Researcher: The target is a LexA family transcriptional regulator from Balneolaceae, possibly a single domain, with this sequence: MIAQAQQPGSLQKNRLKIKRSTETGFPSPATDHLEDRLNLQEHVVRNPSATFFCRVKGSDDEELGVFDGDLLVVDRSLAFKHHSLVIARVEGEHRVCRLWNRGRRWSLQLSGNRFIHLDRDRPAEELMWGVVSHIIHSCI

The starting minibinder is: SEESEEAGEFGSGALRVEIPVPAEDLIYFAENGKPPFPPDEKYYPDEDVEMTYEQFIKNAEEVLEELKKAFGLENQ

The two are predicted to dock like this:
């Protein structure tokens, strides 16, 4: 039953296999941090070099589904699609927006239900910083 | 509209974001117990974002703790 995780022999091997312990799962605090890294990659971080964690600031916005204090996982390698939640550079700030395509025209929905229409001559990529792939919202 | 304009004048009414940590550097921190830059240098996770060594550590620890809670990594 518990024969596996608690085997003393495996404890010895783990510590002796230390090599960049932080990288190969060797003992010490790295073991706990390694689990965090693996879990992150399985759930939210598909492309670490293009992924950022961004803290939301501002008033809650139920229409965008984003609330002050939320932690956003933003992947700058993802393609922008209709209904994507995105971070866009608007008026010198990074803002949370929803991207819409209606009638073959793109627009950004900002908080407060304000819309910016995107010209077909100015691709969304000029304003877009990244696609929000996950919202981490603390309910407690 | 009229209400949101008043309420959002200073916050731009906008849900804006602060970019606390690139995932690659958060992973480095989790693995090594220290930031991926020297203590006496500034860190720029993006062109418009600057952090000190202490700010990075604080932000990284907060983000890691929050991720642990969100994904069931709690306190194993």
């Amino acid at each position: 039953m518990i024969a596996q995780a608690q085997q003393p022999g495996s404890l010895q091997k783990n510590r002796l296999k230390i090599k960049r312990s932080t990288e190969t799962g060797f003992p010490s605090p790295a073991t706990d941090h390694l689990e965090d890294r693996l879990n992150l990659q399985e759930h939210v971080v598909r492309n670490p070099s293009a992924t950022f964690f961004c803290r939301v600031k501002g008033s809650d916005d139920e229409e965008l589904g984003v609330f002050d204090g939320d932690l956003l996982v933003v992947d700058r390698s993802l393609a922008f699609k209709h209904h994507s939640l995105v971070i866009a550079r608007v008026e010198g700030e990074h803002r949370v927006c929803r991207l819409w395509n209606r009638g073959r025209r793109w627009s950004l929905q900002l908080s407060g239900n304000r819309f910016i229409h995107l010209d077909r001559d100015r691709p969304a990529e000029e304003l877009m910083w990244g696609v929000v792939s996950h919202i981490i919202h603390s309910c407690i | 509209s009229e209400e949101s304009e008043e309420a959002g004048e200073f916050g731009s009414g906008a849900l804006r974001v602060e970019i606390p940590v690139p995932a690659e550097d958060l992973i480095y921190f989790a693995e090594n117990g220290k930031p991926p830059f020297p203590p006496d240098e500034k860190y720029y996770p993006d062109e418009d974002v600057e952090m000190t060594y202490e700010q990075f550590i604080k932000n990284a620890e907060e983000v890691l703790e929050e991720l642990k809670k969100a994904f069931g990594l709690e306190n194993q």

Where does it sit?

Modeller: Its strand pairs with the target's backbone from F53 to K57, while its helices cover target L40, V44, F53 and L71. The structures are computed, and every gain or loss in binding is a prediction unconfirmed by measurement.

Researcher: What about A to R at position 30 with E to F at position 31?

Modeller: The mutant is predicted to bind far worse. In the parent sequence, helical A30 grazes target H33 and E31 forms a salt bridge with target R37. Trading an acid for a ring and adding a positive charge near R37 may be unfavorable, but no reliable complex emerges to show which matters.

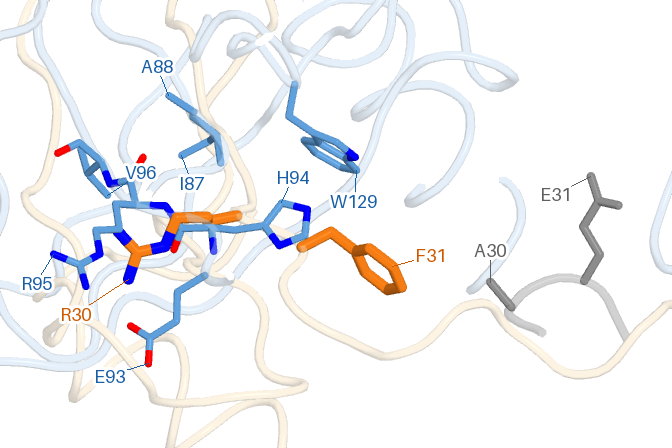
A to R at position 30 and E to F at position 31, overlaid on the parent's pose with target H94 and R95 drawn; old side chains are gray, new ones orange and target residues blue. In every panel, a dashed line is a polar contact in that particular model; the text follows the consensus of the predictions, so the two can differ.

Researcher: And A to I at position 14 with L to R at position 15, in the loop before the strand?

Modeller: Predicted affinity falls. I14 still touches target R95. L15 lies against target V56, V66 and V96, whereas R15 leaves V56, loses the backbone bond to V96 and hydrogen-bonds to the G58 and S59 backbone as the binder moves. A charge may suit this greasy spot poorly.

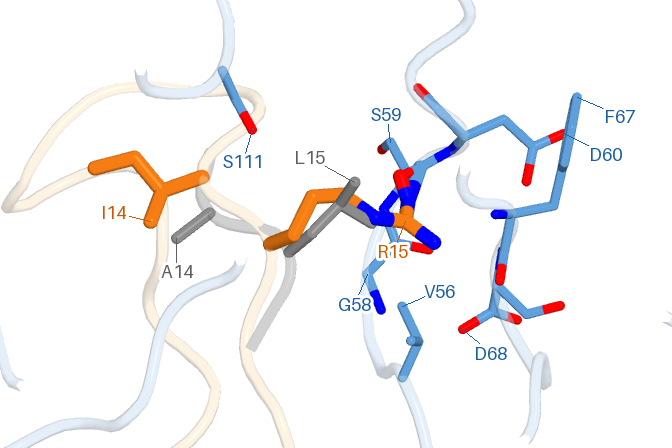
A to I at position 14 and L to R at position 15, with target V56, G58 and S59.

Researcher: E to L at position 18 and L to M at position 67?

Modeller: The pair is predicted to be damaging. Strand residue L18 keeps the backbone pairing with target R55. Helical M67 retains target F53 and reaches Q41, but gives up L40, L71 and I136. That lost hydrophobic cover may contribute, though the binder also shifts and its L15 leaves target V96.

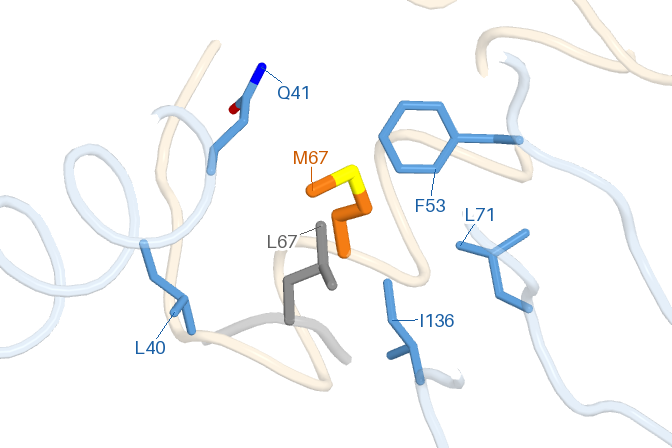
L to M at position 67, with target L40, F53 and L71.

Researcher: E to D at position 24 with A to L at position 30?

Modeller: This is predicted to be neutral. D24 preserves the backbone bond to target P48, which needs no particular side-chain length, and L30 reaches target D36 without evident benefit.

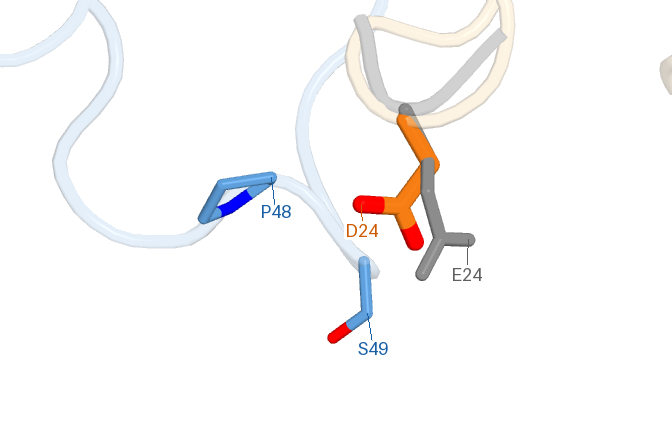
E to D at position 24, with target P48 and S49.

Researcher: S to E at position 4 and A to S at position 14?

Modeller: Both together are predicted to be tolerated. Position 4 stays off the target, and S14 trades alanine's touch on target R95 for a hydrogen bond, apparently an even exchange.

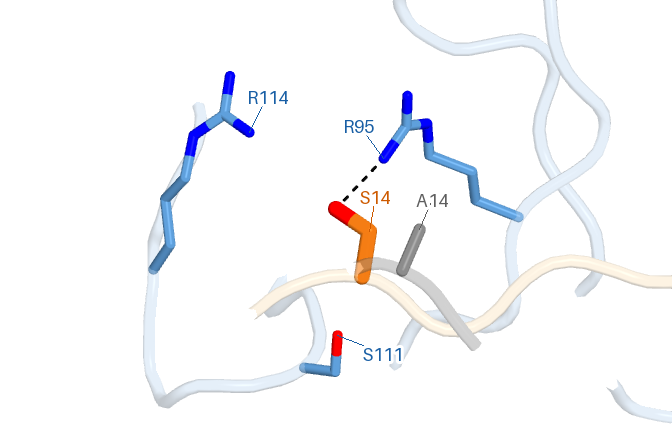
A to S at position 14, with target R95 and S111.

Researcher: L to F at position 15 with Q to R at position 76?

Modeller: That mutant is predicted to bind worse. The terminal residue makes no lasting contact either way. F15 touches more of the target, including L64, but loses leucine's backbone bonds to V96 and S111, and binder V17 leaves target V56. The ring may be too bulky.

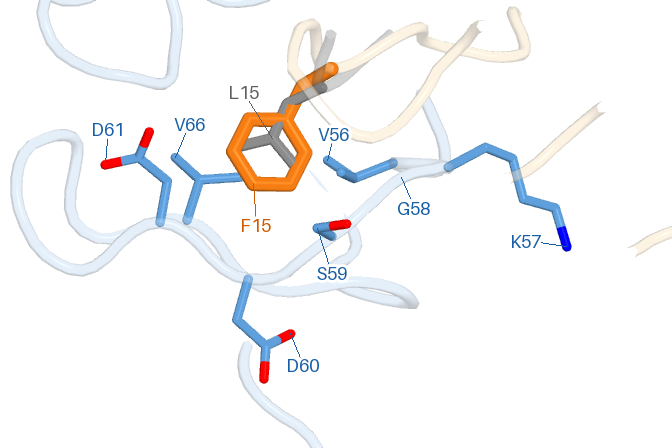
L to F at position 15, with target V56, D61 and V66.

Researcher: R to A at position 16 and E to P at position 31?

Modeller: They are predicted to be strongly deleterious, and the binder finds no dependable placement. R16 pairs with target K57 through its backbone, which alanine could also do. Proline removes the bridge to target R37 and may distort the helix, but neither mutation is isolated.

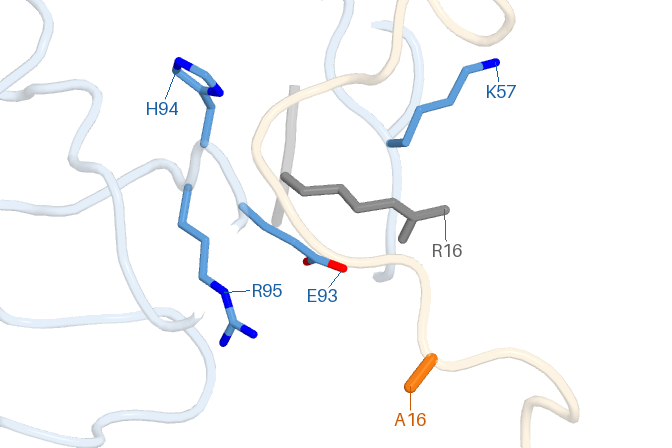
R to A at position 16, overlaid on the parent's pose, with target K57 and R95.

Researcher: L to H at position 15 with E to D at position 18?

Modeller: Predicted affinity drops. D18 keeps its contacts with target R55 and K57. H15 hydrogen-bonds to the target backbone at S59 and V66 but loses S111, and the binder moves. Leucine seems to fit best here, although each replacement comes with a second mutation.

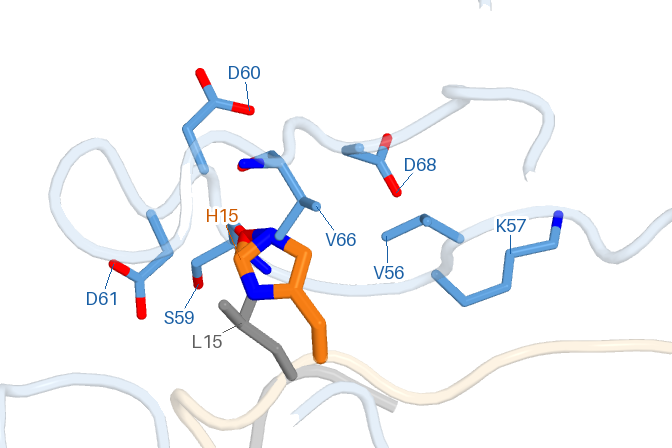
L to H at position 15, with target V56, S59 and V66.

Researcher: S to L at position 12 and K to E at position 34?

Modeller: This is predicted to be advantageous, and it becomes the parent sequence. S12, in the first helix, only brushes target E93 and R95. L12 nestles against target V90, E91, R95 and L110, with a backbone bond to S111. The binder resettles, and its L15 loses target G58 and V96. Loop position 34 stays clear of the target, so the new anchorage is the likelier cause, though unproven.

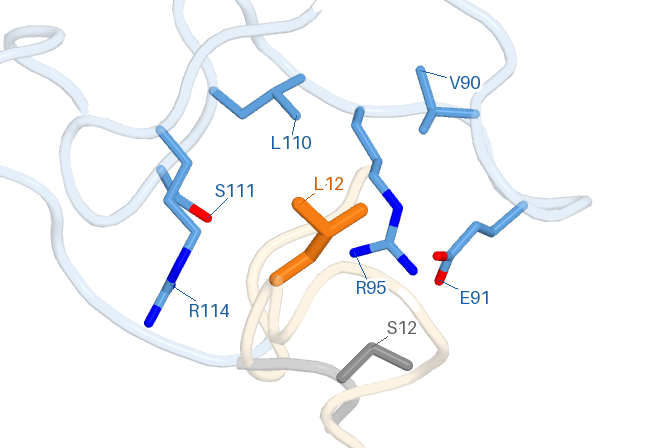
S to L at position 12, with the old binder overlaid on the new pose, near target V90, L110 and S111.

Researcher: P to L at position 20 with K to E at position 42?

Modeller: The mutant is predicted to bind far better and is carried forward as the parent sequence. P20 rests against target F52, C54 and W129, but proline has no backbone NH to donate. L20 pairs with the backbone of target F53 and lies against C54 and R55, plausibly completing the strand pairing. Binder E18 also gains a salt bridge to target K57. Position 42 makes no lasting contact, though its charge could contribute.

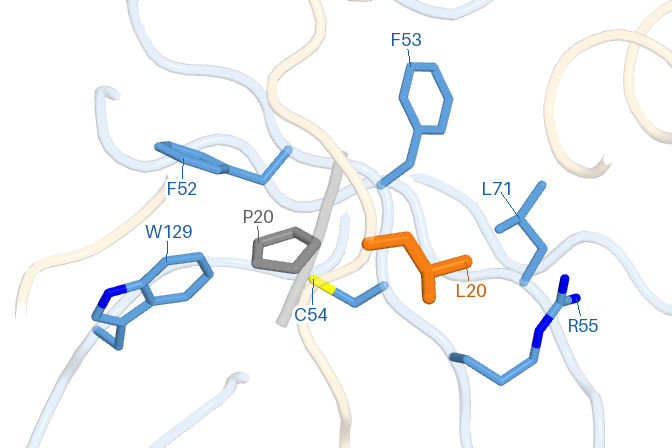
P to L at position 20, with target F53, C54 and R55.

Researcher: A to L at position 14 and L to I at position 20?

Modeller: These are predicted to be deleterious. I20 keeps the backbone bond to target F53. A14 now sits against target G58, which L14 only skims, and binder L12 is displaced from target V90, R95 and L110. Bulk at 14 may unseat the loop, but isoleucine's branching could also matter.

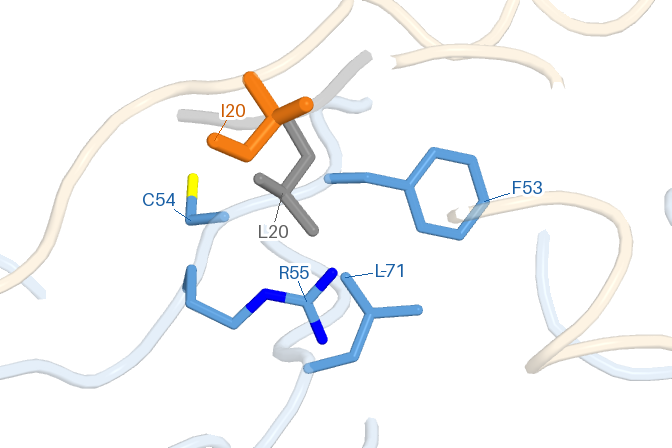
L to I at position 20, with target F53, C54 and R55.

Researcher: L to G at position 12 with A to S at position 14?

Modeller: Predicted affinity holds steady. G12 loses leucine's packing but makes backbone bonds to target R95 and S111, while S14 lightly touches target G58 in a shifted pose. So the leucine side chain looks dispensable in this parent sequence.

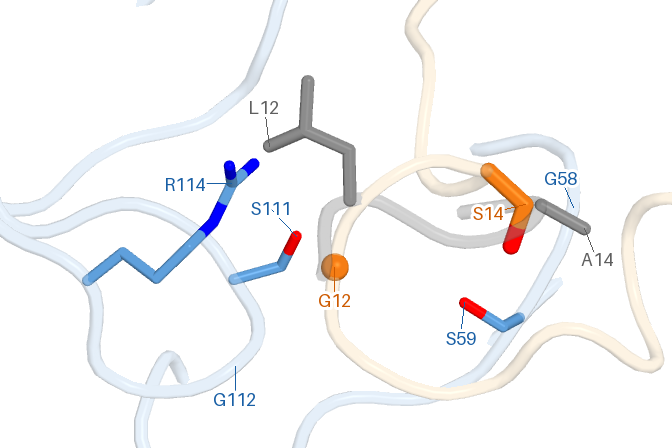
L to G at position 12 and A to S at position 14, with the old binder overlaid on the new pose, near target G58 and S111.

Researcher: L to Y at position 67 and L to A at position 73?

Modeller: The change is predicted to be neutral. Y67 leaves target F53 and L71, but covers L40, H43 and V44 and hydrogen-bonds to the N39 and L40 backbone. That may offset the losses, which include position 73's contact with target L38.

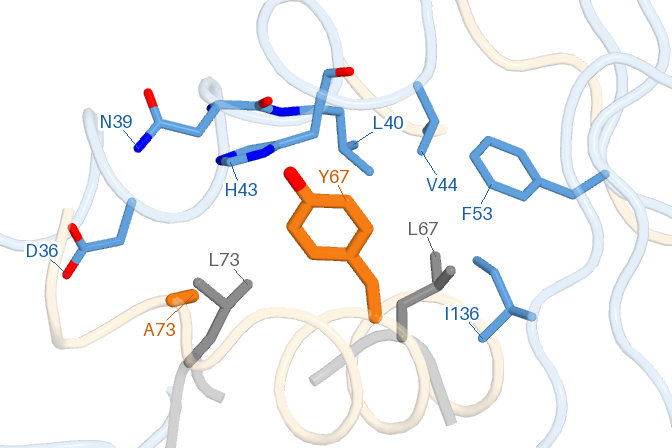
L to Y at position 67 and L to A at position 73, with target L40, H43 and V44.

Researcher: E to Y at position 2 with E to A at position 31?

Modeller: They are predicted to be tolerated. The previously free position 2 grazes target D119. As the binder shifts, A31 loses the salt bridge to target R37 and makes a backbone bond to H33, suggesting the bridge is optional.

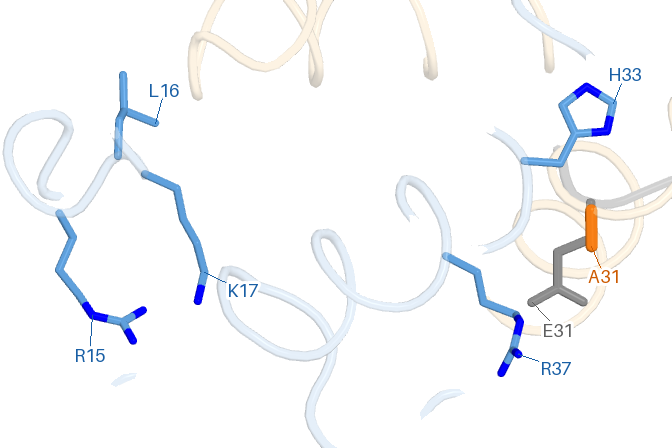
E to A at position 31, with target H33 and R37.

Researcher: L to F at position 12 and E to D at position 31?

Modeller: Predicted binding is essentially unchanged. F12 exchanges target V90 and R95 for R114, keeping L110 and the backbone bond to S111. The shorter D31 loses target R37, again without apparent cost.

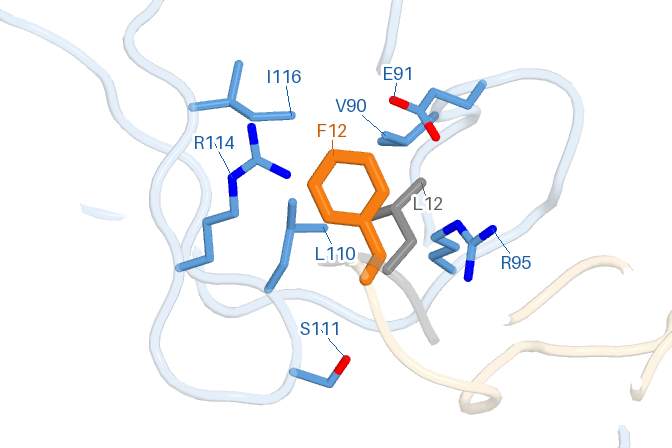
L to F at position 12, with target E91, L110 and R114.

Researcher: E to F at position 24 with D to I at position 46?

Modeller: This is predicted to be neutral. F24 retains the backbone bond to target P48. Loop residue D46 bridges to target R76 and R89 and hydrogen-bonds to W129, whereas I46 lies against F52 and W129. Hydrophobic contact may compensate for the polar bonds.

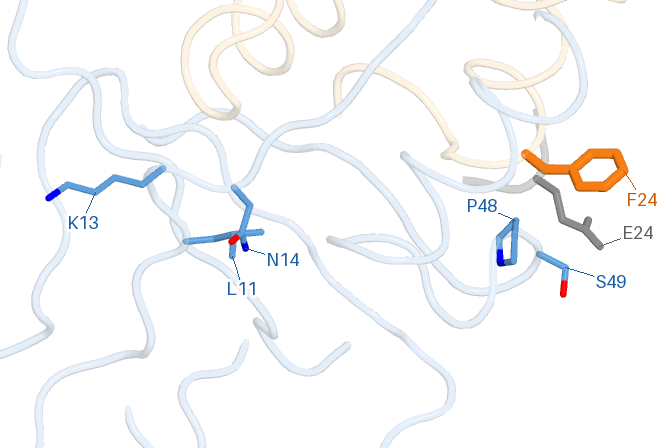
E to F at position 24, with target P48 and S49.

Researcher: G to L at position 11 and E to I at position 31?

Modeller: The mutant is predicted to bind about as well. Helical position 11 skims target R114 either way, and I31 swaps target R37 for L34. Lost charge alone therefore seems a poor explanation for the large predicted losses involving position 31.

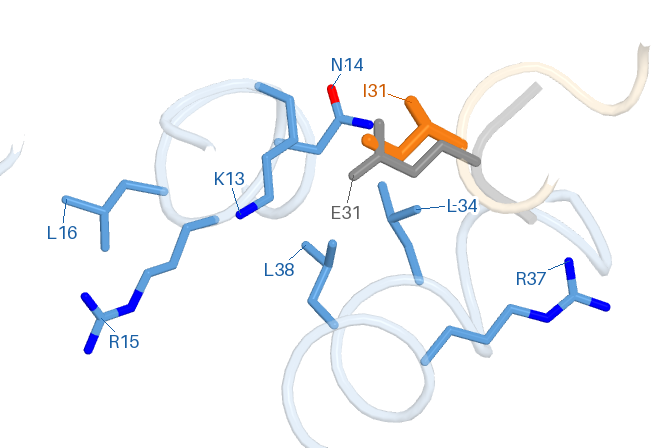
E to I at position 31, with target L34 and R37.

Researcher: A to E at position 7 with K to E at position 68?

Modeller: Predicted affinity stays level. Both helical positions are peripheral: 7 stays off the target, and 68 loses only a glancing touch on target L38. Binder F71 also leaves target H43.

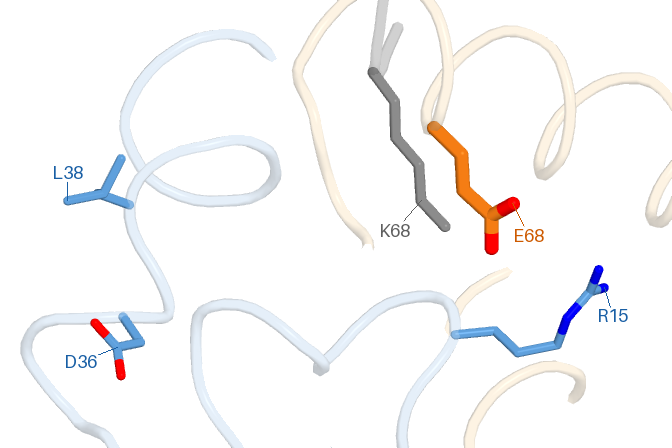
K to E at position 68, with target D36 and L38.

Researcher: A to Y at position 30 and V to S at position 63?

Modeller: The pair is predicted to be tolerated. Y30 goes beyond alanine's faint contact, lying against target R37 and L38 and hydrogen-bonding to the L38 backbone. Helical S63 largely loses valine's hold on target F53 and L71. The effects may cancel.

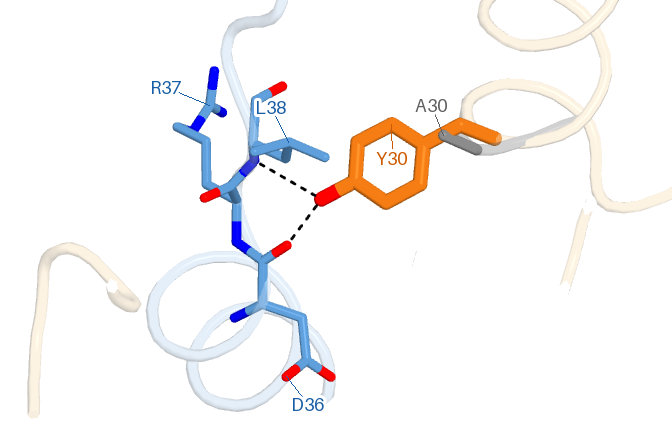
A to Y at position 30, with target R37 and L38.

Researcher: Which design comes out best?

Modeller: The one carrying L12, E34, L20 and E42, which is predicted to bind far better than the start, with a confidently modelled interface: SEESEEAGEFGLGALRVEILVPAEDLIYFAENGEPPFPPDEEYYPDEDVEMTYEQFIKNAEEVLEELKKAFGLENQ

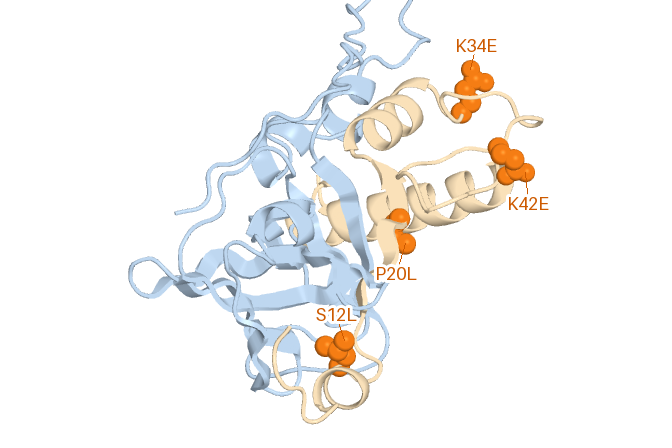
The final complex, target pale blue and binder pale orange, with side chains changed from the start as orange spheres.

Researcher: What does this target want from a binder?

Modeller: The predictions favor continuous backbone pairing along target F53 to K57, with a residue such as leucine at binder position 20 that can donate a hydrogen bond. They favor a small residue at 14, leucine at 15, and nonpolar V17 and I19 against target C54 and H94. Binder A23, L26, L67 and F71 supply hydrophobic cover around target L40, V44 and F53, with tyrosine tolerated at 67, while E18, E62 and E66 meet target K57 and R55.

Positions 12, 24 and 46 accept varied side chains, as does 31 within limits. The predictions argue against proline at 20, bulk at 14, and charged or aromatic residues at 15. They also counsel caution over methionine at 67, replacing R16 or E18, arginine at 30, and proline or phenylalanine at 31, though each of these appears only alongside another mutation.